# A nanobody against a glycoside hydrolase from Mycolicibacterium agri

The most distinctive residue at this site on the Mycolicibacterium agri glycoside hydrolase is a helical lysine, surrounded by side chains from both the nanobody's framework and its CDR3 loop. All structures and outcomes here are computed, and none rests on a measured affinity.

Target sequence: MQVDTILAARAVSAAFPEILDIGGVRSDPLKWHPHGLAIDVMIPNARSEEGKALGDSVLAYVLANAERFGVVHAIWRQTIYRPDGSKRVMKSRGSDTANHYDHVHVATKGGGYPSEGQTFLR

Starting nanobody: QVQLVESGGGLVQSGDSLRLSCTASGRISSFDNIGWYRQAPGKRRELVADIIPNNRKFYADSVKGRFTISRDNTKDTVYLQMNSLKPEDTAVYYCNAEDFEPEEDYWGKGTQVTVSS

Predicted complex (target, then binder):
Amino acid sequence: MQVDTILAARAVSAAFPEILDIGGVRSDPLKWHPHGLAIDVMIPNARSEEGKALGDSVLAYVLANAERFGVVHAIWRQTIYRPDGSKRVMKSRGSDTANHYDHVHVATKGGGYPSEGQTFLR
Amino acid sequence: QVQLVESGGGLVQSGDSLRLSCTASGRISSFDNIGWYRQAPGKRRELVADIIPNNRKFYADSVKGRFTISRDNTKDTVYLQMNSLKPEDTAVYYCNAEDFEPEEDYWGKGTQVTVSS
């Protein structure tokens, strides 16, 4: 993952002990995950009231820190959010996972890959 | 189906300016984002500049203040003005255009920029 994406993942993990799984680099039709520009913050029991509240809190946290993490957009519960406060409800893709009901997707501007001289990311 | 063709790369000296162009075979105003990425030798592809909805722009910290992204929707062309070039800017520069609905990601073949000291 690129440096801004790593910072976002570490900060979310530290701020939300309930989060047990954060996905990163994977194959995807879009550039974000394959190029280390995105994370999937997996929400435990995402369909429950507690899960929804946790996902809402993660979303609010990453948007409030968008400049610090280099956030370009986030997606939660079929809605894409941008750092300027705008949002758009997306078309259904036919499943909860495809519609981002089980995770908060966070995309960053990346900031390049860590080198051996950037040991804070170990 | 969309084709992206970059031009304007070349060999320049440190401190010089260069302007890259990317022309799309489709309307650039219809993409959810359009911009520039670069890949230096032995490195992986990294953001340079991106335009998203509401003409909002993102820059890599390493180019902020030196590079400017712009677009001309009447020519379906996006530009990267690169000022105060440094050897560290040496890379292949790729044009990227992306739609979220449906999910489609388009890349040009790239244009080489080489900055000698």
């Amino acid at each position: 993952m690129q440096v801004d994406t790593i910072l976002a993942a570490r900060a979310v993990s530290a701020a939300f002990p309930e989060i047990l799984d954060i996905g990163g680099v994977r194959s995807d039709p879009l550039k974000w995950h394959p190029h280390g520009l995105a994370i999937d913050v997996m929400i435990p029991n995402a369909r429950s009231e507690e899960g929804k509240a946790l996902g809402d809190s993660v979303l609010a946290y990453v948007l409030a820190n968008a400049e610090r993490f280099g956030v370009v957009h986030a997606i939660w519960r079929q809605t894409i959010y941008r750092p300027d406060g705008s949002k758009r409800v997306m078309k259904s893709r036919g499943s909860d996972t495809a519609n981002h009901y089980d995770h908060v997707h966070v995309a960053t501007k990346g900031g390049g890959y860590p080198s051996e001289g950037q040991t804070f990311l170990r | 189906q969309v084709q992206l063709v970059e031009s304007g790369g070349g060999l320049v000296q440190s401190g010089d300016s260069l302007r890259l162009s990317c022309t799309a075979s489709g309307r650039i105003s219809s993409f959810d984002n359009i911009g520039w990425y670069r890949q230096a030798p032995g490195k992986r592809r990294e953001l340079v500049a991106d335009i998203i909805p509401n003409n909002r722009k993102f820059y890599a910290d390493s180019v902020k203040g030196r590079f400017t992204i712009s677009r001309d929707n009447t020519k379906d062309t996006v530009y990267l003005q690169m000022n105060s070039l440094k050897p560290e800017d040496t890379a292949v520069y790729y044009c990227n255009a992306e739609d979220f609905e449906p999910e489609e990601d388009y890349w040009g073949k790239g244009t080489q920029v080489t900055v000698s000291s």

Numbering is sequential along each chain, with no antibody scheme. The lysine is target Lys31, and it lies against binder Tyr37, Asn96 and Trp107 while forming a salt bridge with binder Glu98. CDR3 also reaches a basic stretch of the target from Arg88 to Arg93, and CDR2 covers target Val72. Each trial is compared with the working design, the best one so far.

## CDR3 and the basic stretch

Trial 1 changes binder Glu101 to Asp, and computed binding stays about level. The shorter acid keeps the salt bridge to target Arg88 and the hydrogen bond to the backbone of target Lys91, but leaves target Met90. Nearby gains and losses may cancel, and the substitution is not kept.

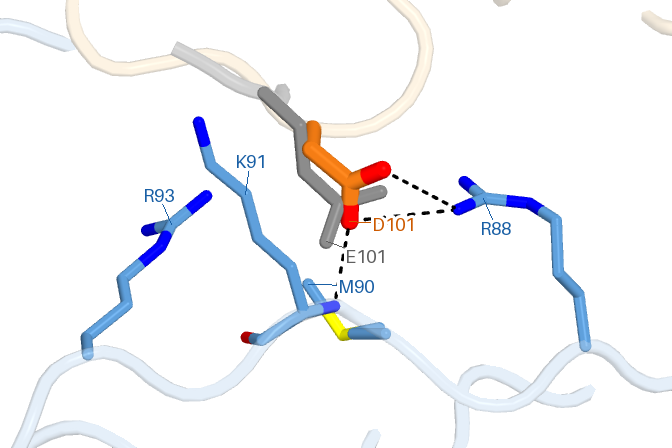
Binder Glu101 to Asp, with the old side chain gray, the new one orange, and target Arg88, Met90, Lys91 and Arg93 blue. Only one of the repeated predictions is pictured each time, with dashes for its possible hydrogen bonds; the text counts only contacts that most of the models share.

In trial 2, binder Asp105 to Ser is predicted to bind more tightly. Serine still rests on target Leu30, though the hydrogen bond to the backbone of target Lys31 goes. Binder Asn33 and Phe100 now lie against target Trp32, while binder Glu98 keeps only its hydrogen bond to that ring. Removing a charge from this acidic loop may let it settle better. Ser105 enters the working design.

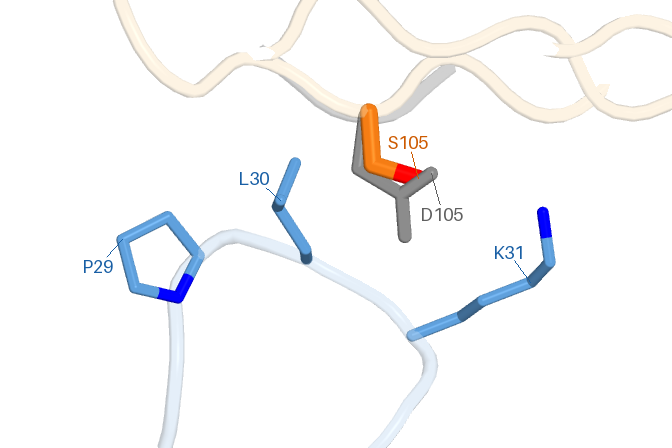
Binder Asp105 to Ser beside target Pro29, Leu30 and Lys31.

Trial 3 combines binder Glu98 to Asp with Glu101 to Asp, and computed binding goes down sharply. The glutamates had tied CDR3 to target Lys31 and Arg88, respectively. Shortening both may overstretch the loop, but the variant cannot be placed reliably enough to check.

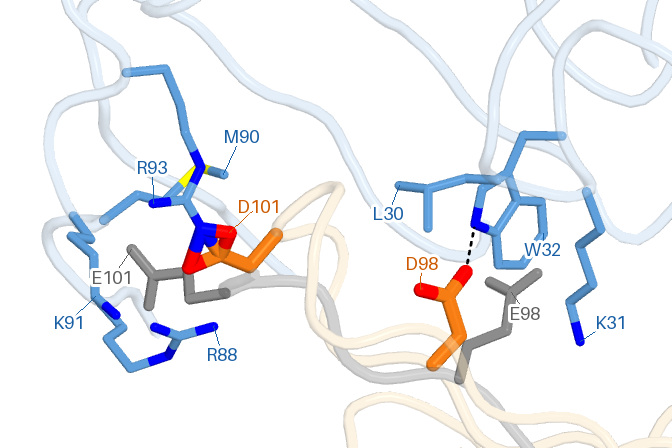
Binder Glu98 to Asp and Glu101 to Asp, with target Lys31, Trp32, Arg88 and Lys91.

Trial 4 makes binder Glu101 to Asp alone, now with Ser105 present, and the variant is predicted to bind more weakly. The aspartate pairs with target Arg88 and Arg93 but gives up Met90 and the hydrogen bond to Lys91. Binder Asp50 also loses its salt bridge to target Lys31. A substitution that is neutral in one background can be costly in another, and Glu101 stays.

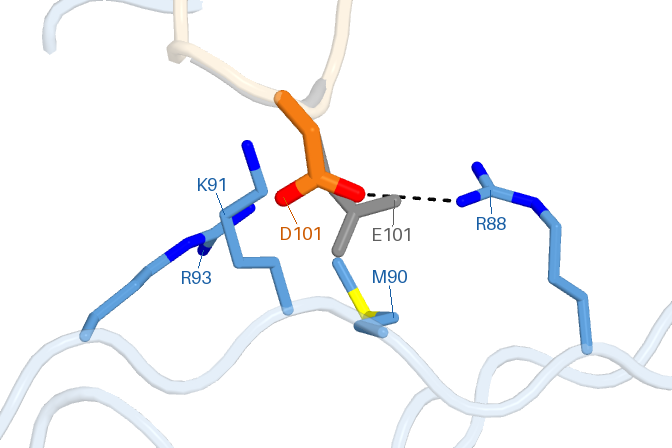
Binder Glu101 to Asp among target Arg88, Met90, Lys91 and Arg93.

## CDR1, CDR2 and the surroundings of target Lys31

With binder Asp32 to Tyr and Asn54 to Thr in trial 5, computed binding drops steeply. Asp32 had formed a salt bridge with target Arg88, and Asn54 a hydrogen bond with target Asp84. Tyrosine removes a charge and adds bulk, but with no dependable model of the complex and neither change tried alone, the blame cannot be divided.

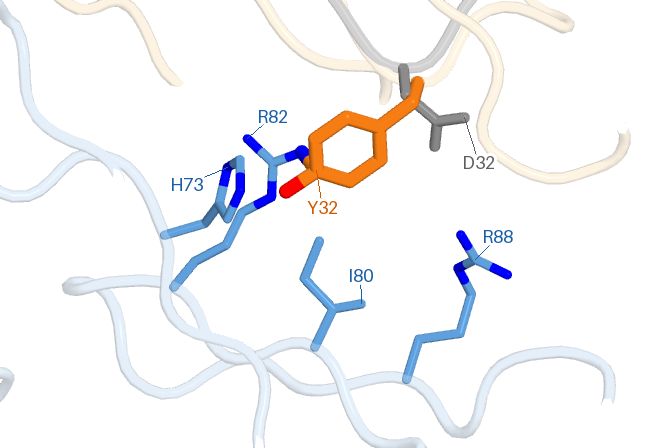
Binder Asp32 to Tyr near target His73, Ile80, Arg82 and Arg88.

Trial 6, binder Glu98 to Gln, is predicted to bind far more weakly. The glutamate had hydrogen-bonded to target Trp32 and the Lys31 backbone while pairing with that lysine's charge. The variant's position is uncertain, but glutamine is nearly the same size, so the missing negative charge is the likely cause.

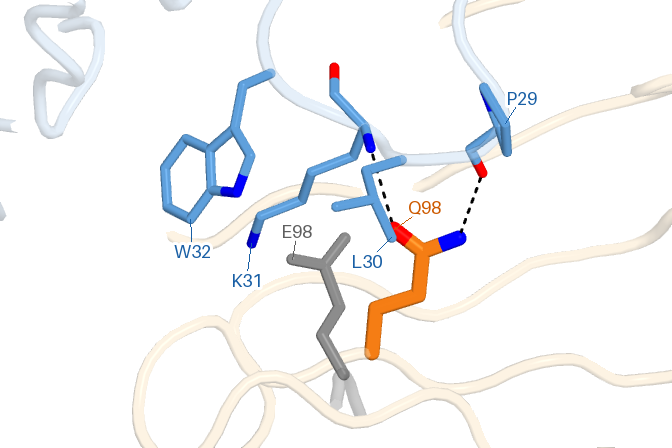
Binder Glu98 to Gln beside target Pro29, Leu30, Lys31 and Trp32.

Trial 7 pairs binder Arg56 to Lys with Glu98 to Asp and leaves computed binding essentially unchanged. Arg56 had only grazed target Pro83 and Asp84, and the lysine finds no lasting partner. Asp98 holds the Lys31 salt bridge and Trp32 hydrogen bond on the target but misses the Lys31 backbone. Binder Ser105 bonds to that backbone and to target Pro29, perhaps compensating. Neither substitution is kept.

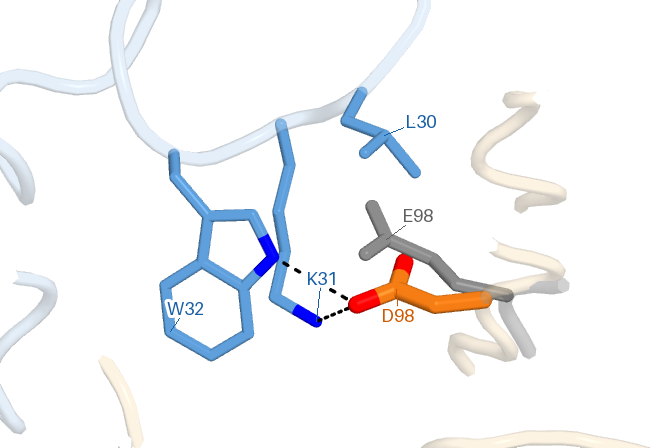
Binder Glu98 to Asp with target Leu30, Lys31 and Trp32.

In trial 8, binder Glu98 to Asp comes with Glu101 to Ala, and computed binding falls a long way. No trustworthy complex emerges. Alanine cannot replace the salt bridge to target Arg88, which may be hard to spare when the acid at binder position 98 is also shortened.

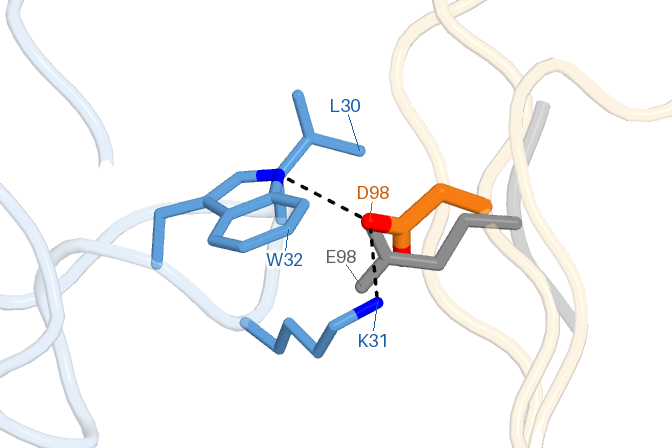
Binder Glu98 to Asp near target Leu30, Lys31 and Trp32.

Trial 9 changes binder Phe58 to Arg, and the nanobody is predicted to bind much more weakly. The ring had covered target Val72 and Pro83. A charged side chain probably suits that nonpolar patch poorly, especially near target Lys109, though the new contacts cannot be established.

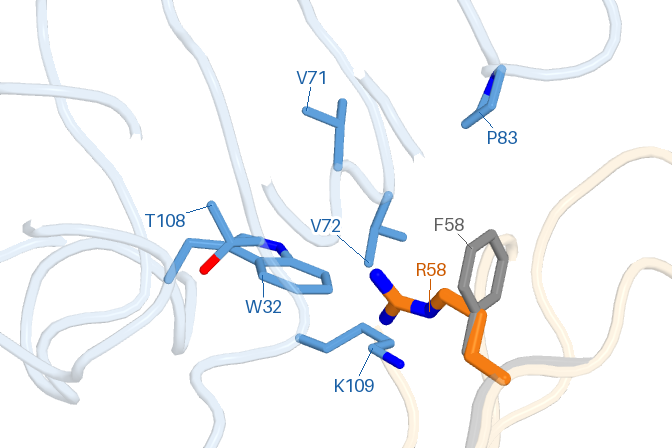
Binder Phe58 to Arg, laid onto the earlier design's pose, with target Val71, Val72, Pro83 and Lys109.

Binder Glu98 to Arg, in trial 10, sends computed binding far down. The model gives no reliable arrangement, but replacing the acidic partner of target Lys31 with a larger, positive residue plausibly brings both repulsion and crowding.

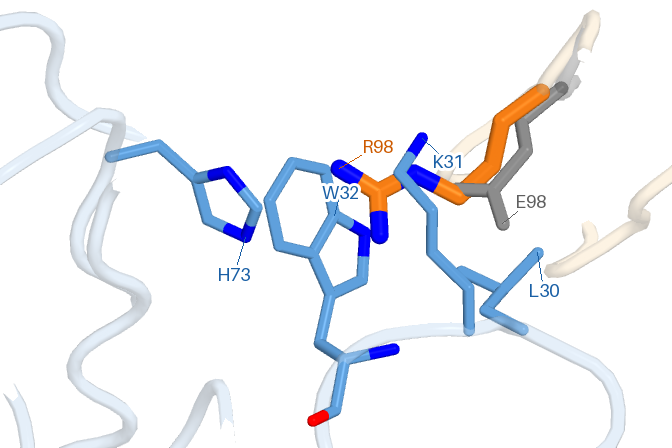
Binder Glu98 to Arg, laid onto the earlier design's pose, with target Leu30, Lys31, Trp32 and His73.

Trial 11 joins binder Asn54 to Lys with Phe58 to Arg, and computed binding goes down. Lys54 forms a salt bridge to target Asp84 in place of a hydrogen bond, while Arg58 reaches target Val72 but not Pro83. Binder Asp50 parts from target Lys31. The loss is smaller than with Arg58 alone, suggesting that the new charge pair offsets some of it, but the working design is unchanged.

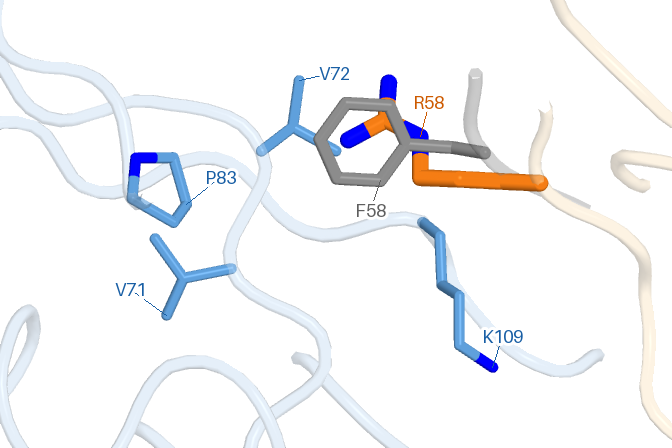
Binder Phe58 to Arg beside target Val71, Val72, Pro83 and Lys109.

Trial 12, binder Phe58 to Lys with Glu98 to Asp, is predicted to bind far more weakly. Lys58 only skims target Val71 and Val72, and the backbone of binder Tyr59 loses its hydrogen bond to target Lys109. Asp98 makes the same contacts as in trial 7, so suspicion falls on the lost ring, although this pair does not isolate it.

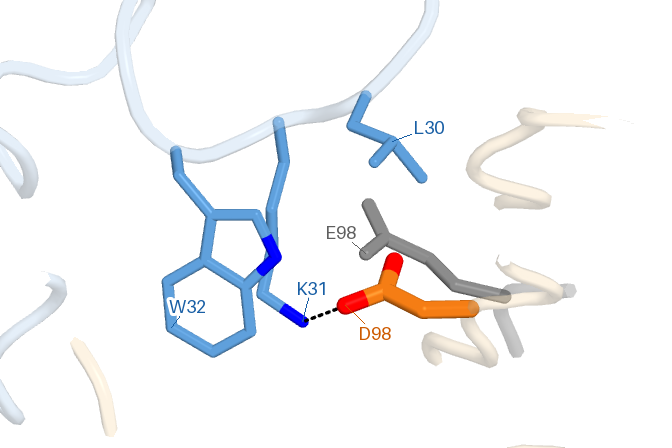
Binder Glu98 to Asp alongside target Leu30, Lys31 and Trp32.

## The nonpolar contacts of CDR3 and CDR2

Trial 13 changes binder Phe100 to Leu, and computed binding goes up. The ring had touched target Leu30, Trp32, His73 and Ile80, whereas leucine keeps only the backbone hydrogen bond to target Arg93, so its own contacts do not explain the gain. The smaller residue may let the other loops reseat: binder Asn33 now hydrogen-bonds to target Lys31, binder Ile52 meets target Val72, and binder Asp32 shifts its salt bridge from target Arg88 to Arg82. Leu100 is carried forward with Ser105.

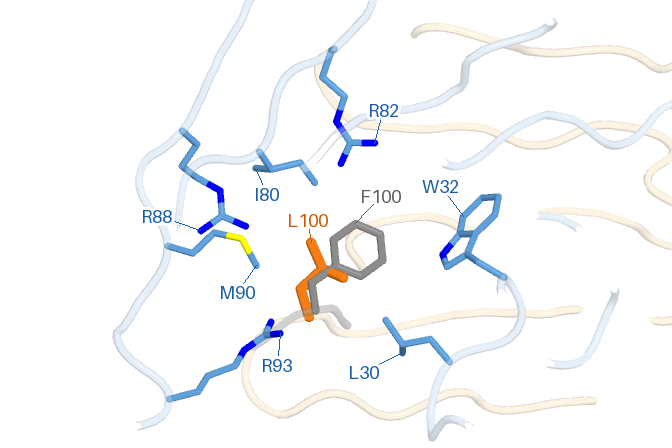
Binder Phe100 to Leu among target Leu30, Trp32, Ile80 and Arg93.

With binder Arg56 to Lys and Phe58 to Tyr in trial 14, the design is predicted to bind more weakly. Position 56 lets go of target Asp84, and the tyrosine stays on target Val72 but leaves Lys109. Binder Asn33 and Asp50 also lose their bonds to target Lys31. Both substitutions are conservative and either could be responsible, so the cause stays open.

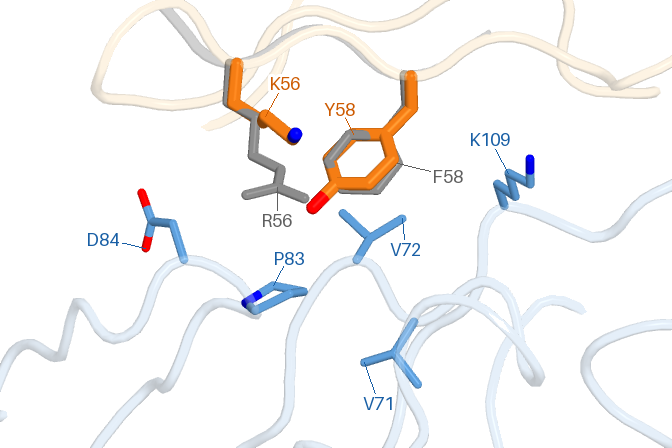
Binder Arg56 to Lys and Phe58 to Tyr, with target Val72, Pro83, Asp84 and Lys109.

## CDR3 along target Asp28 to Trp32

Trial 15 makes binder Glu103 to Arg and Glu104 to Arg, and the result is predicted to bind more tightly. Glu103 had paired with target Arg93 while sitting close to the like charge of target Asp28. Arg103 reverses this, bridging to Asp28 and tolerating Arg93 nearby, and binder Leu100 loses its backbone bond to that arginine. Position 104 only brushes the target before and after. The Asp28 pairing is a plausible reason, but so is the loop's reduced negative charge, and neither substitution is tested alone. Both join the working design.

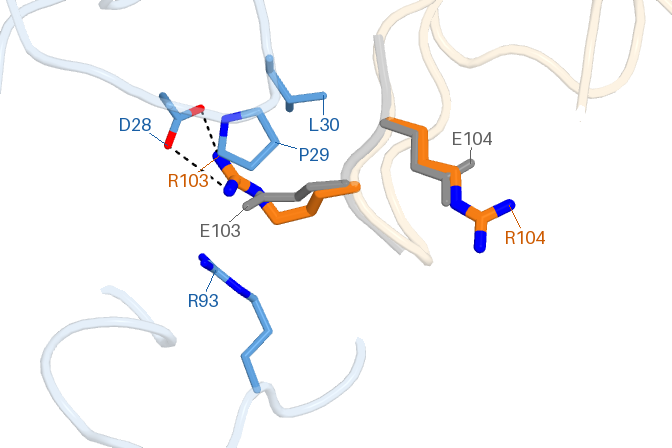
Binder Glu103 to Arg and Glu104 to Arg, with target Asp28, Pro29, Leu30 and Arg93.

In trial 16, binder Glu98 to Asp is made alone, and computed binding goes down sharply. Aspartate again keeps the target Lys31 salt bridge and Trp32 hydrogen bond but misses the Lys31 backbone, and binder Asp50 loses its bridge to the same lysine. Unlike in trial 7, binder Ser105 does not take over the missing backbone bond, which may be why the shorter reach matters here. Glu98 stays.

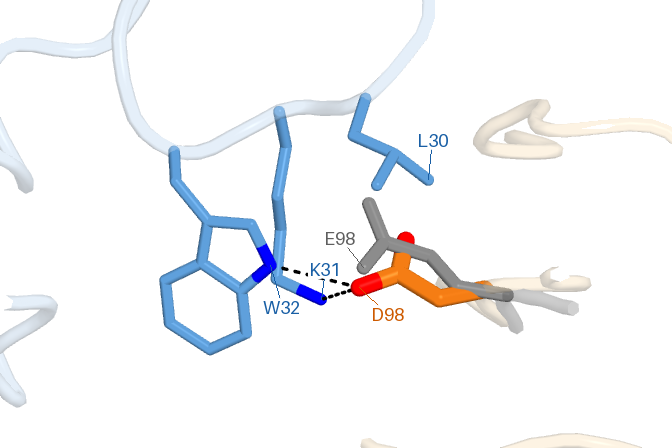
Binder Glu98 to Asp facing target Leu30, Lys31 and Trp32.

## The whole interface

The best design comes from trial 15 and carries Asp105 to Ser, Phe100 to Leu, Glu103 to Arg and Glu104 to Arg. It is predicted to bind far more tightly than the starting nanobody, with a confidently modelled interface.

Final nanobody: QVQLVESGGGLVQSGDSLRLSCTASGRISSFDNIGWYRQAPGKRRELVADIIPNNRKFYADSVKGRFTISRDNTKDTVYLQMNSLKPEDTAVYYCNAEDLEPRRSYWGKGTQVTVSS

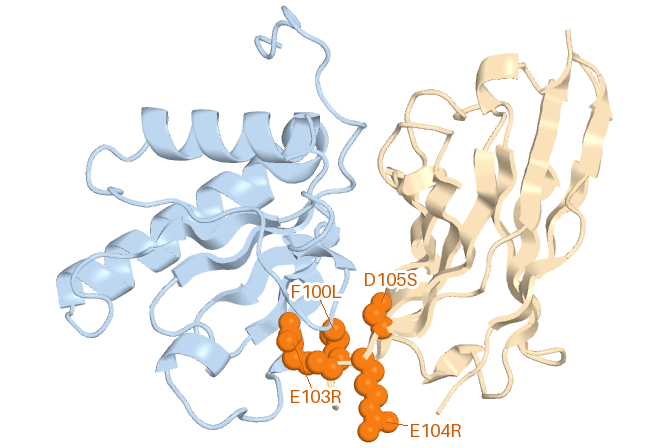
The final complex, with the target pale blue, the binder pale orange, and side chains that differ from the start as orange spheres.

The predictions favor a binder that encloses target Lys31, using the rings of Tyr37 and Trp107, the amides of Asn33 and Asn96, and the acids Asp50 and Glu98. Binder position 98 does best with both the charge and the length of glutamate. They also favor binder Phe58 over target Val72 and binder Glu101 against target Arg88. Binder Asp32 and Asp61 supply further salt bridges, to target Arg82 and Lys109, though neither is tested alone.

Elsewhere in CDR3, the preference is for leucine at 100, a small neutral serine at 105, and arginines together at 103 and 104, the first facing target Asp28. The predictions argue against a neutral or positive residue at binder position 98, a positive one at 58, and shortening Glu98 or Glu101, which is neutral at best and often costly.